# A helical minibinder against NADH-quinone oxidoreductase subunit C

The target is NADH-quinone oxidoreductase subunit C from a Nitrososphaeria archaeon.

Target sequence: MSEVWISKFYELKDVKISKEKNRIMIETSPDKIVETCRFITTKLGIHHLVTITGIDEGEKICIIYHFWGQHNFVNILVRIEKTNPRINSITNVVPGAIFYEAEVHDMLGVIFEGNSLMEGRLLLPDTYPSDLPPPLRKEANPEEIRRRMGLE

Starting design: DERFKRLGKNFRDLFKSLAEKLKKKGNDAALKKLQFLFELFKARADKLSPEQWIFFMLLVFNQILFTGNFDEEEVEDFIEYMLRAAREIIEEEE

Backbone model:
Amino acid sequence: MSEVWISKFYELKDVKISKEKNRIMIETSPDKIVETCRFITTKLGIHHLVTITGIDEGEKICIIYHFWGQHNFVNILVRIEKTNPRINSITNVVPGAIFYEAEVHDMLGVIFEGNSLMEGRLLLPDTYPSDLPPPLRKEANPEEIRRRMGLE
Amino acid sequence: DERFKRLGKNFRDLFKSLAEKLKKKGNDAALKKLQFLFELFKARADKLSPEQWIFFMLLVFNQILFTGNFDEEEVEDFIEYMLRAAREIIEEEE
């Protein structure tokens, strides 16, 4: 199972794949995120999306989709432009992604096209100043945010 | 309301464990990020049901865990601990 199962990853086109112990990393382009997730879930039978994380790399935002199955983490990595940070939502393929995408939206300002929660805030309190950067952006200043919100 | 207090204790224990590991590694930047996000989440928590509280706390910890410069073994240990804690809560619901 595991050897045959792993070989199926090479059916993915135009991706960079690496494996270290029980972690498989798949780097793909943002425009292929939906089809890549569909492949992972339908062809490989890996249905458990553990979380979605975002990292501000300066010029780009890195988004990582963390799947679990077959005793492996299967991580899909994409990089999008920080100045217009948009990517298609995967909620049509993985409905459970809806809150993970909303978290990345709150924390980093990424718009997931097709996610119904993009017009509001999931985790950020109403008192978070709308004129300040999202809190996990590199330009965010925690001390200024605390002061503006009246936090200790 | 005892359930809500128990959930709060479990998350405080998880926060302390993560904060201690970051402190031992000398990762002050990640420690400050963890504390900051916890402050933001606490400001939001008064609008959440206990189930939403658990879910949102797990979202915050996952974000820090995967971005906080932990090695692979540390990440796996924390994930296993979080999954066990979530299983215990689900089993109490049954």

The starting design is a helical minibinder of 94 residues, with no well-defined position on the target. All structures are computed, and each effect comes from comparing modelled interfaces rather than from measurement. Every new design is built on the best so far, the incumbent, and judged against it.

## Binder helices 2 and 3

F55M, in helix 3, is predicted to be neutral. The methionine that replaces the aromatic ring finds no consistent partner on the target, and the starting design remains the incumbent.

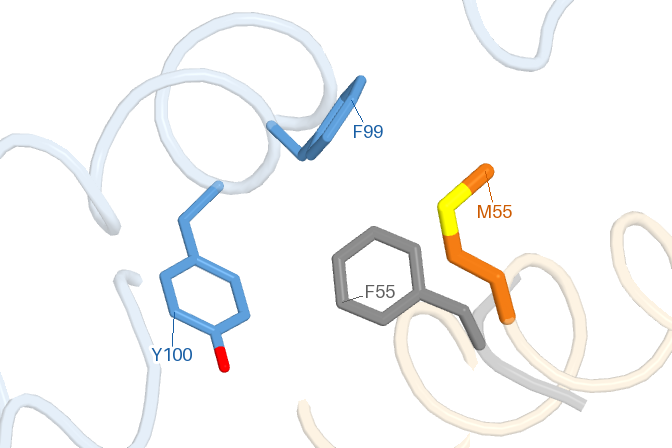
F55M near target F99 and Y100, with the old side chain in gray, the new one in orange and target residues in blue. These views use one predicted model apiece and draw its polar contacts as dashes; the text counts only contacts that most of the models share.

L37Q, R44A and K47S together are predicted to weaken binding. They take a hydrophobic side chain and two positive charges off helix 2. Neither design docks reliably, so contacts cannot explain the difference, and the swaps are dropped.

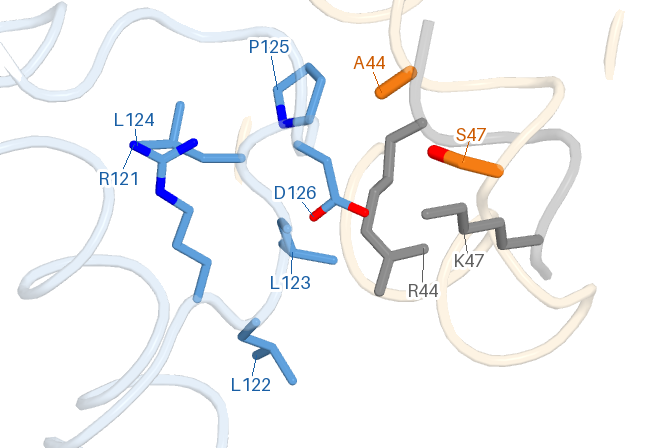
R44A and K47S beside the target loop from R121 to D126.

N62I gives a better predicted binder. The design now settles into a defined pose, with I62 of helix 3 against T51 on a target strand. A branched hydrocarbon plausibly suits the threonine's methyl group and costs less to bury than an amide. N62I becomes the incumbent.

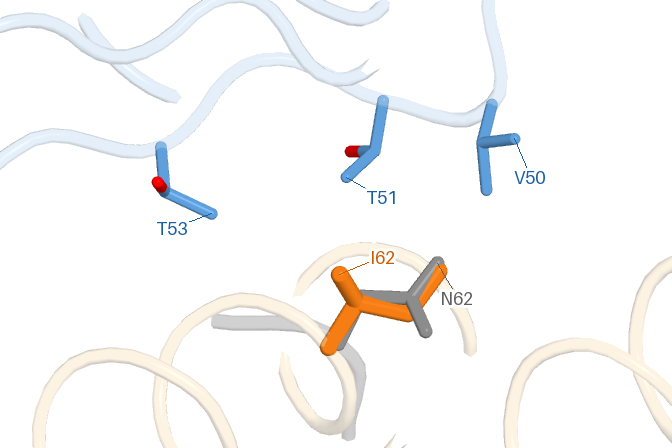
N62I with target V50, T51 and T53.

Combining L37M with L59F is predicted to be deleterious. In the incumbent, binder L37 rests on target P135 and L136, and binder L59 on target F99, Y100 and E103. After the swaps the pose becomes uncertain. A ring may be too bulky at 59, though the change at 37 could also be responsible. Neither is kept.

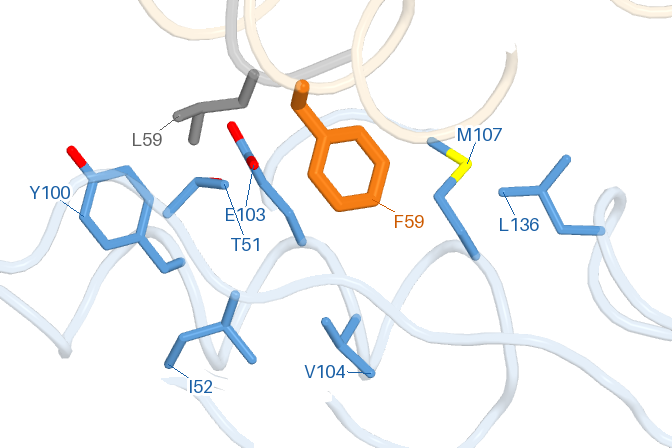
L59F among target residues including T51, Y100 and E103.

K47Q with F56G leaves predicted binding about the same. Binder 47 gives up a salt bridge to target D126 and only grazes P125 and D126. Binder 56 goes from covering target F99, L122 and L123 to brushing L123, and binder F41 loses target M107 and L124. New contacts may compensate, including a hydrogen bond from binder R44 to the backbone of target L122. The incumbent stands.

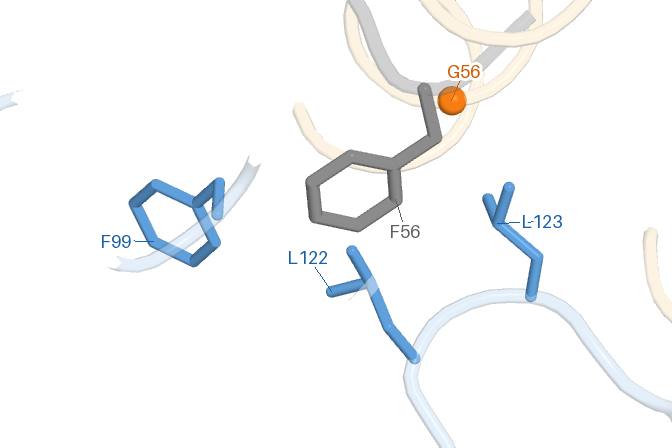
F56G with target F99, L122 and L123.

L37V, R44M and Q63K are predicted to weaken binding greatly. Besides shortening the leucine on target P135 and L136, they replace two polar anchors. Binder R44 pairs with target D126 and hydrogen-bonds to the backbone of R121, which methionine cannot do. Binder Q63 lies against target T53 and L136 and hydrogen-bonds to the backbone of G54, a setting that may disfavor a charge. The design no longer docks reliably and is discarded, with no single swap identifiable as the cause.

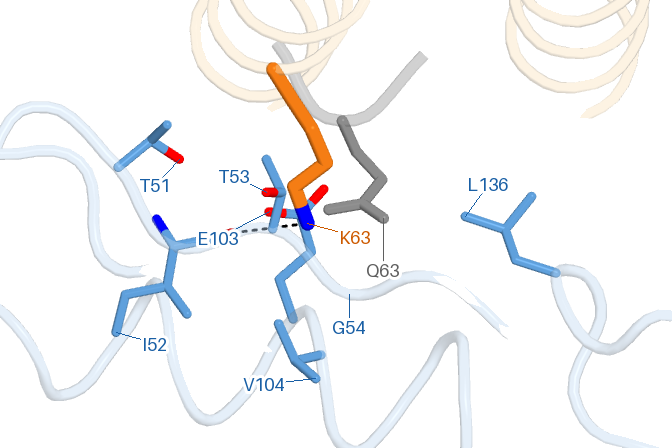
Q63K beside target T51 to G54, E103, V104 and L136.

The F55Y design is a poorer predicted binder. Binder F55 leans on target F99 in the incumbent, and adding a hydroxyl leaves the pose unresolved. The hydroxyl may lack room or a hydrogen-bond partner. Since methionine was neutral in the starting design, this does not establish a need for phenylalanine, but F55 stays.

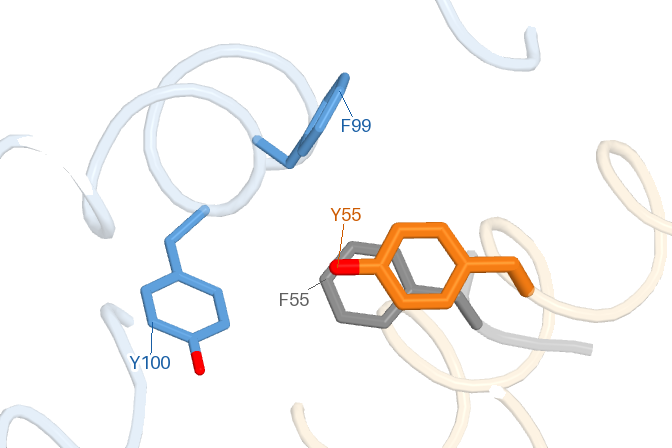
F55Y next to target F99 and Y100.

F36P is predicted to be deleterious. Binder F36 lies against P142, I145 and R146 of a target helix, whereas the proline design has no settled position. Proline removes the ring and a backbone hydrogen-bond donor, so it probably distorts helix 2 as well. It is rejected.

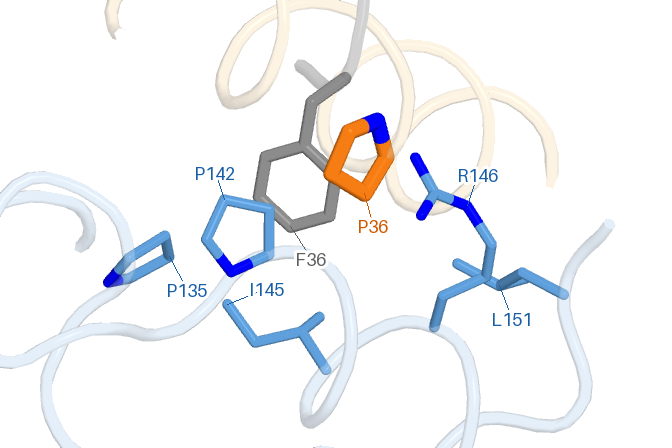
F36P with target P135, P142, I145, R146 and L151.

## The target's strands and binder helix 4

L59S with A86Q is predicted to strengthen binding greatly. Binder 59 trades its packing on target F99, Y100 and E103 for a hydrogen bond to T51. In helix 4, where A86 had no lasting contact, Q86 reaches target V50 and hydrogen-bonds to its backbone and to H48 and Y100. On helix 2, binder K33 and R44 gain hydrogen bonds to the backbones of target R137 and L123, respectively, while some nonpolar contacts disappear.

Both new side chains appear to satisfy target polar groups that hydrocarbons cannot, although their shares of the gain are unknown. The pair joins N62I in the incumbent.

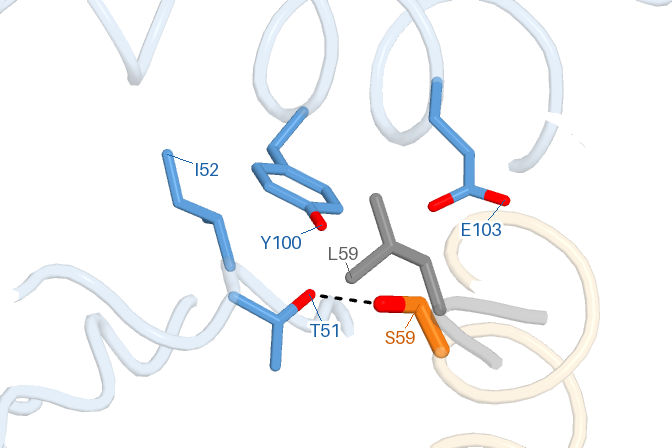
L59S with target T51, I52, Y100 and E103, the old binder superimposed on the new pose.

E80G is predicted to have little effect. Binder E80 lies against target F73, which glycine hardly reaches. That contact seems to contribute little, and the incumbent is unchanged.

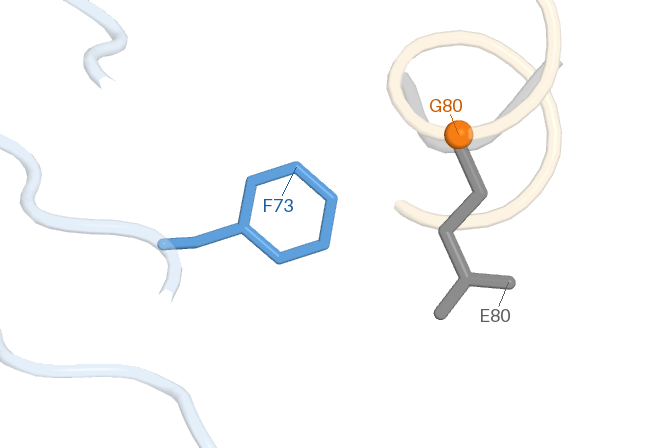
E80G beside target F73.

E76Q plus I90N is also predicted to be neutral. Binder Q76 loses the salt bridge to target R23 but still lies against it and adds contact with F73. Binder I90 only skims target H48, so little is lost when asparagine makes no regular contact. Neither swap is carried forward.

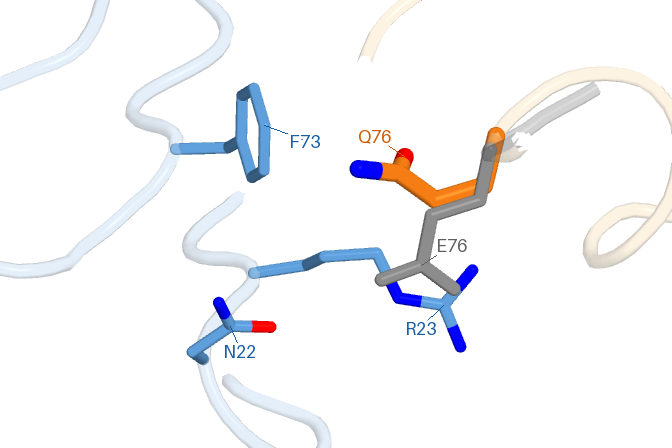
E76Q with target N22, R23 and F73.

## Contacts across the binder's helices

F36L, F56M and I79M together are predicted to be beneficial. Binder L36 keeps target P142 and I145 but releases Y128 and R146. Binder M56 covers the same patch as the phenylalanine: target F99, Y100, E103, L122 and L123. Where binder I79 touched only target F73, M79 also reaches V50, T51 and H66.

Binder K32 now meets target P142 and E143, and binder K33 bonds to the backbone of target P135, though a few other contacts go. Methionine's longer reach at 79 and a closer fit of helix 2 are both plausible explanations, but no swap is isolated. All three enter the incumbent.

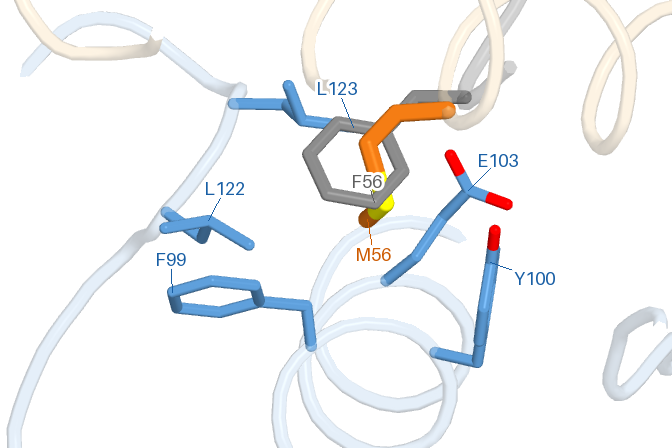
F56M with target F99, Y100, E103, L122 and L123.

K33E with M56E yields a poorer predicted binder. Binder K33 hydrogen-bonds to the backbones of target P135 and R137 and rests on A140 and P142. Glutamate cannot donate those bonds and touches only target L136. Binder E56 keeps much of the methionine's packing but puts a negative charge near target E103. With glycine tolerated at 56 in an earlier design, charge seems a likelier problem there than size. Either swap could explain the loss, and both are dropped.

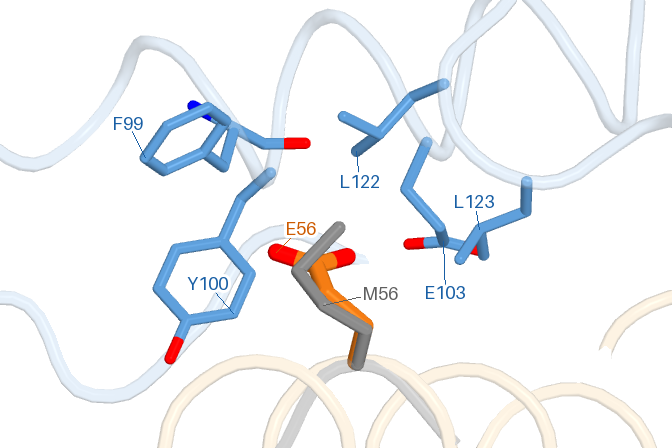
M56E among target F99, Y100, E103, L122 and L123.

Q52I, Q63N and L83K together are predicted to weaken binding. Binder 52 stays on target F99, and binder 83 adds target V50 to its contacts with W68 and F73. The shorter binder N63 retains target T53, L136 and the bond to the G54 backbone, but loses glutamine's hydrogen bond to E103. The backbone of binder V60 bonds to E103 instead, while binder K33 and V60 shed other contacts. The fit may have shifted unfavorably, and the incumbent holds.

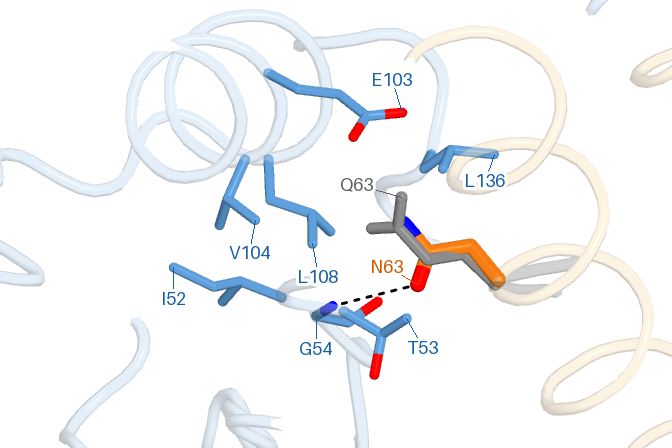
Q63N with target I52 to G54, E103, V104, L108 and L136.

L83K alone is predicted to strengthen binding. Binder K83 again lies across target V50, W68 and F73, and binder R87 gains contact with target H48. Some nearby contacts lapse, including the salt bridge from binder E72 to target R23. Lysine's long hydrocarbon stem can cover the rings, and its charge may interact favorably with them. L83K joins the incumbent, which suggests that the previous loss involves Q52I, Q63N or both.

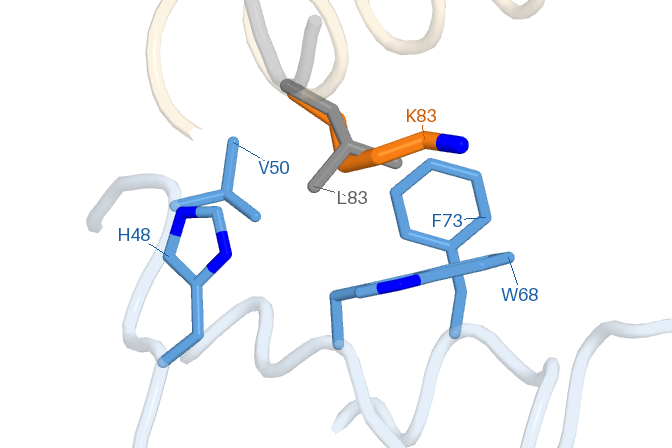
L83K with target H48, V50, W68 and F73.

## Around target D126 and R23

F41L, R44K and E76N leave predicted binding roughly unchanged. Binder L41 keeps target M107 and L123 and adds L124. Binder K44 preserves arginine's salt bridge to target D126 and its bonds to the R121 and L124 backbones, suggesting that either cation can serve. Binder N76 touches target R23 without a salt bridge. The swaps are not adopted.

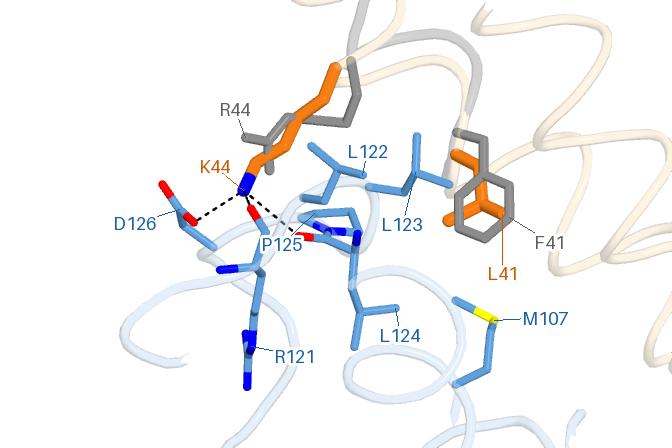
R44K and F41L with target M107 and the loop from R121 to D126.

E76N by itself is predicted to be neutral. Binder 76 again loses its salt bridge to target R23, and this time binder E72 forms one instead. Together with the E76Q design, this suggests that the charge at 76 is dispensable. The incumbent stays.

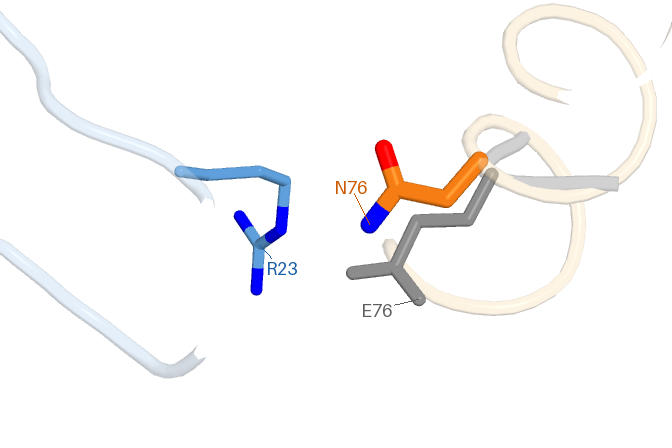
E76N beside target R23.

## What this target wants from a binder

The best design carries F36L, F56M, L59S, N62I, I79M, L83K and Q86 in place of A86. It has a well-defined modelled interface and is a far better predicted binder than the start.

Final design: DERFKRLGKNFRDLFKSLAEKLKKKGNDAALKKLQLLFELFKARADKLSPEQWIFMMLSVFIQILFTGNFDEEEVEDFMEYMKRAQREIIEEEE

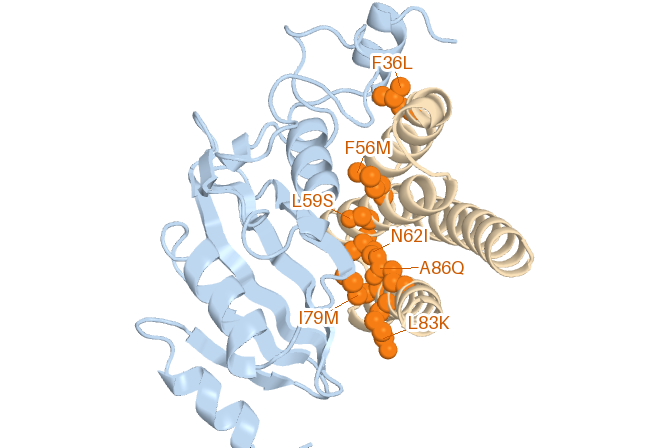
The whole final complex, with the target pale blue, the binder pale orange and side chains that differ from the start as orange spheres.

On binder helix 2, the predictions favor positive hydrogen-bond donors: lysine at 33 for the backbones of target P135 and R137, and arginine or lysine at 44 for the target loop from R121 to D126. Between them, hydrophobic residues at 36, 37, 40 and 41 cover a surface that includes target M107, P125, L136 and I145.

On helix 3, they favor isoleucine at 62 against the target strand bearing T51 and T53. Serine at 59 and glutamine at 63 supply hydrogen bonds to that strand and to target E103, while an uncharged side chain such as methionine at 56 lies over target F99 and Y100.

On helix 4, they favor long side chains: methionine at 79 toward target T51, H66 and F73, lysine at 83 over target W68 and F73, and glutamine at 86 bonding to target H48, V50 and Y100. Binder positions 47, 76, 80 and 90 appear more forgiving.

The predictions disfavor proline at 36 and tyrosine at 55. With less certainty, since these swaps come in groups, they also argue against acids at 33 and 56, a bulky ring at 59, an uncharged residue at 44, and replacing L37 or Q63.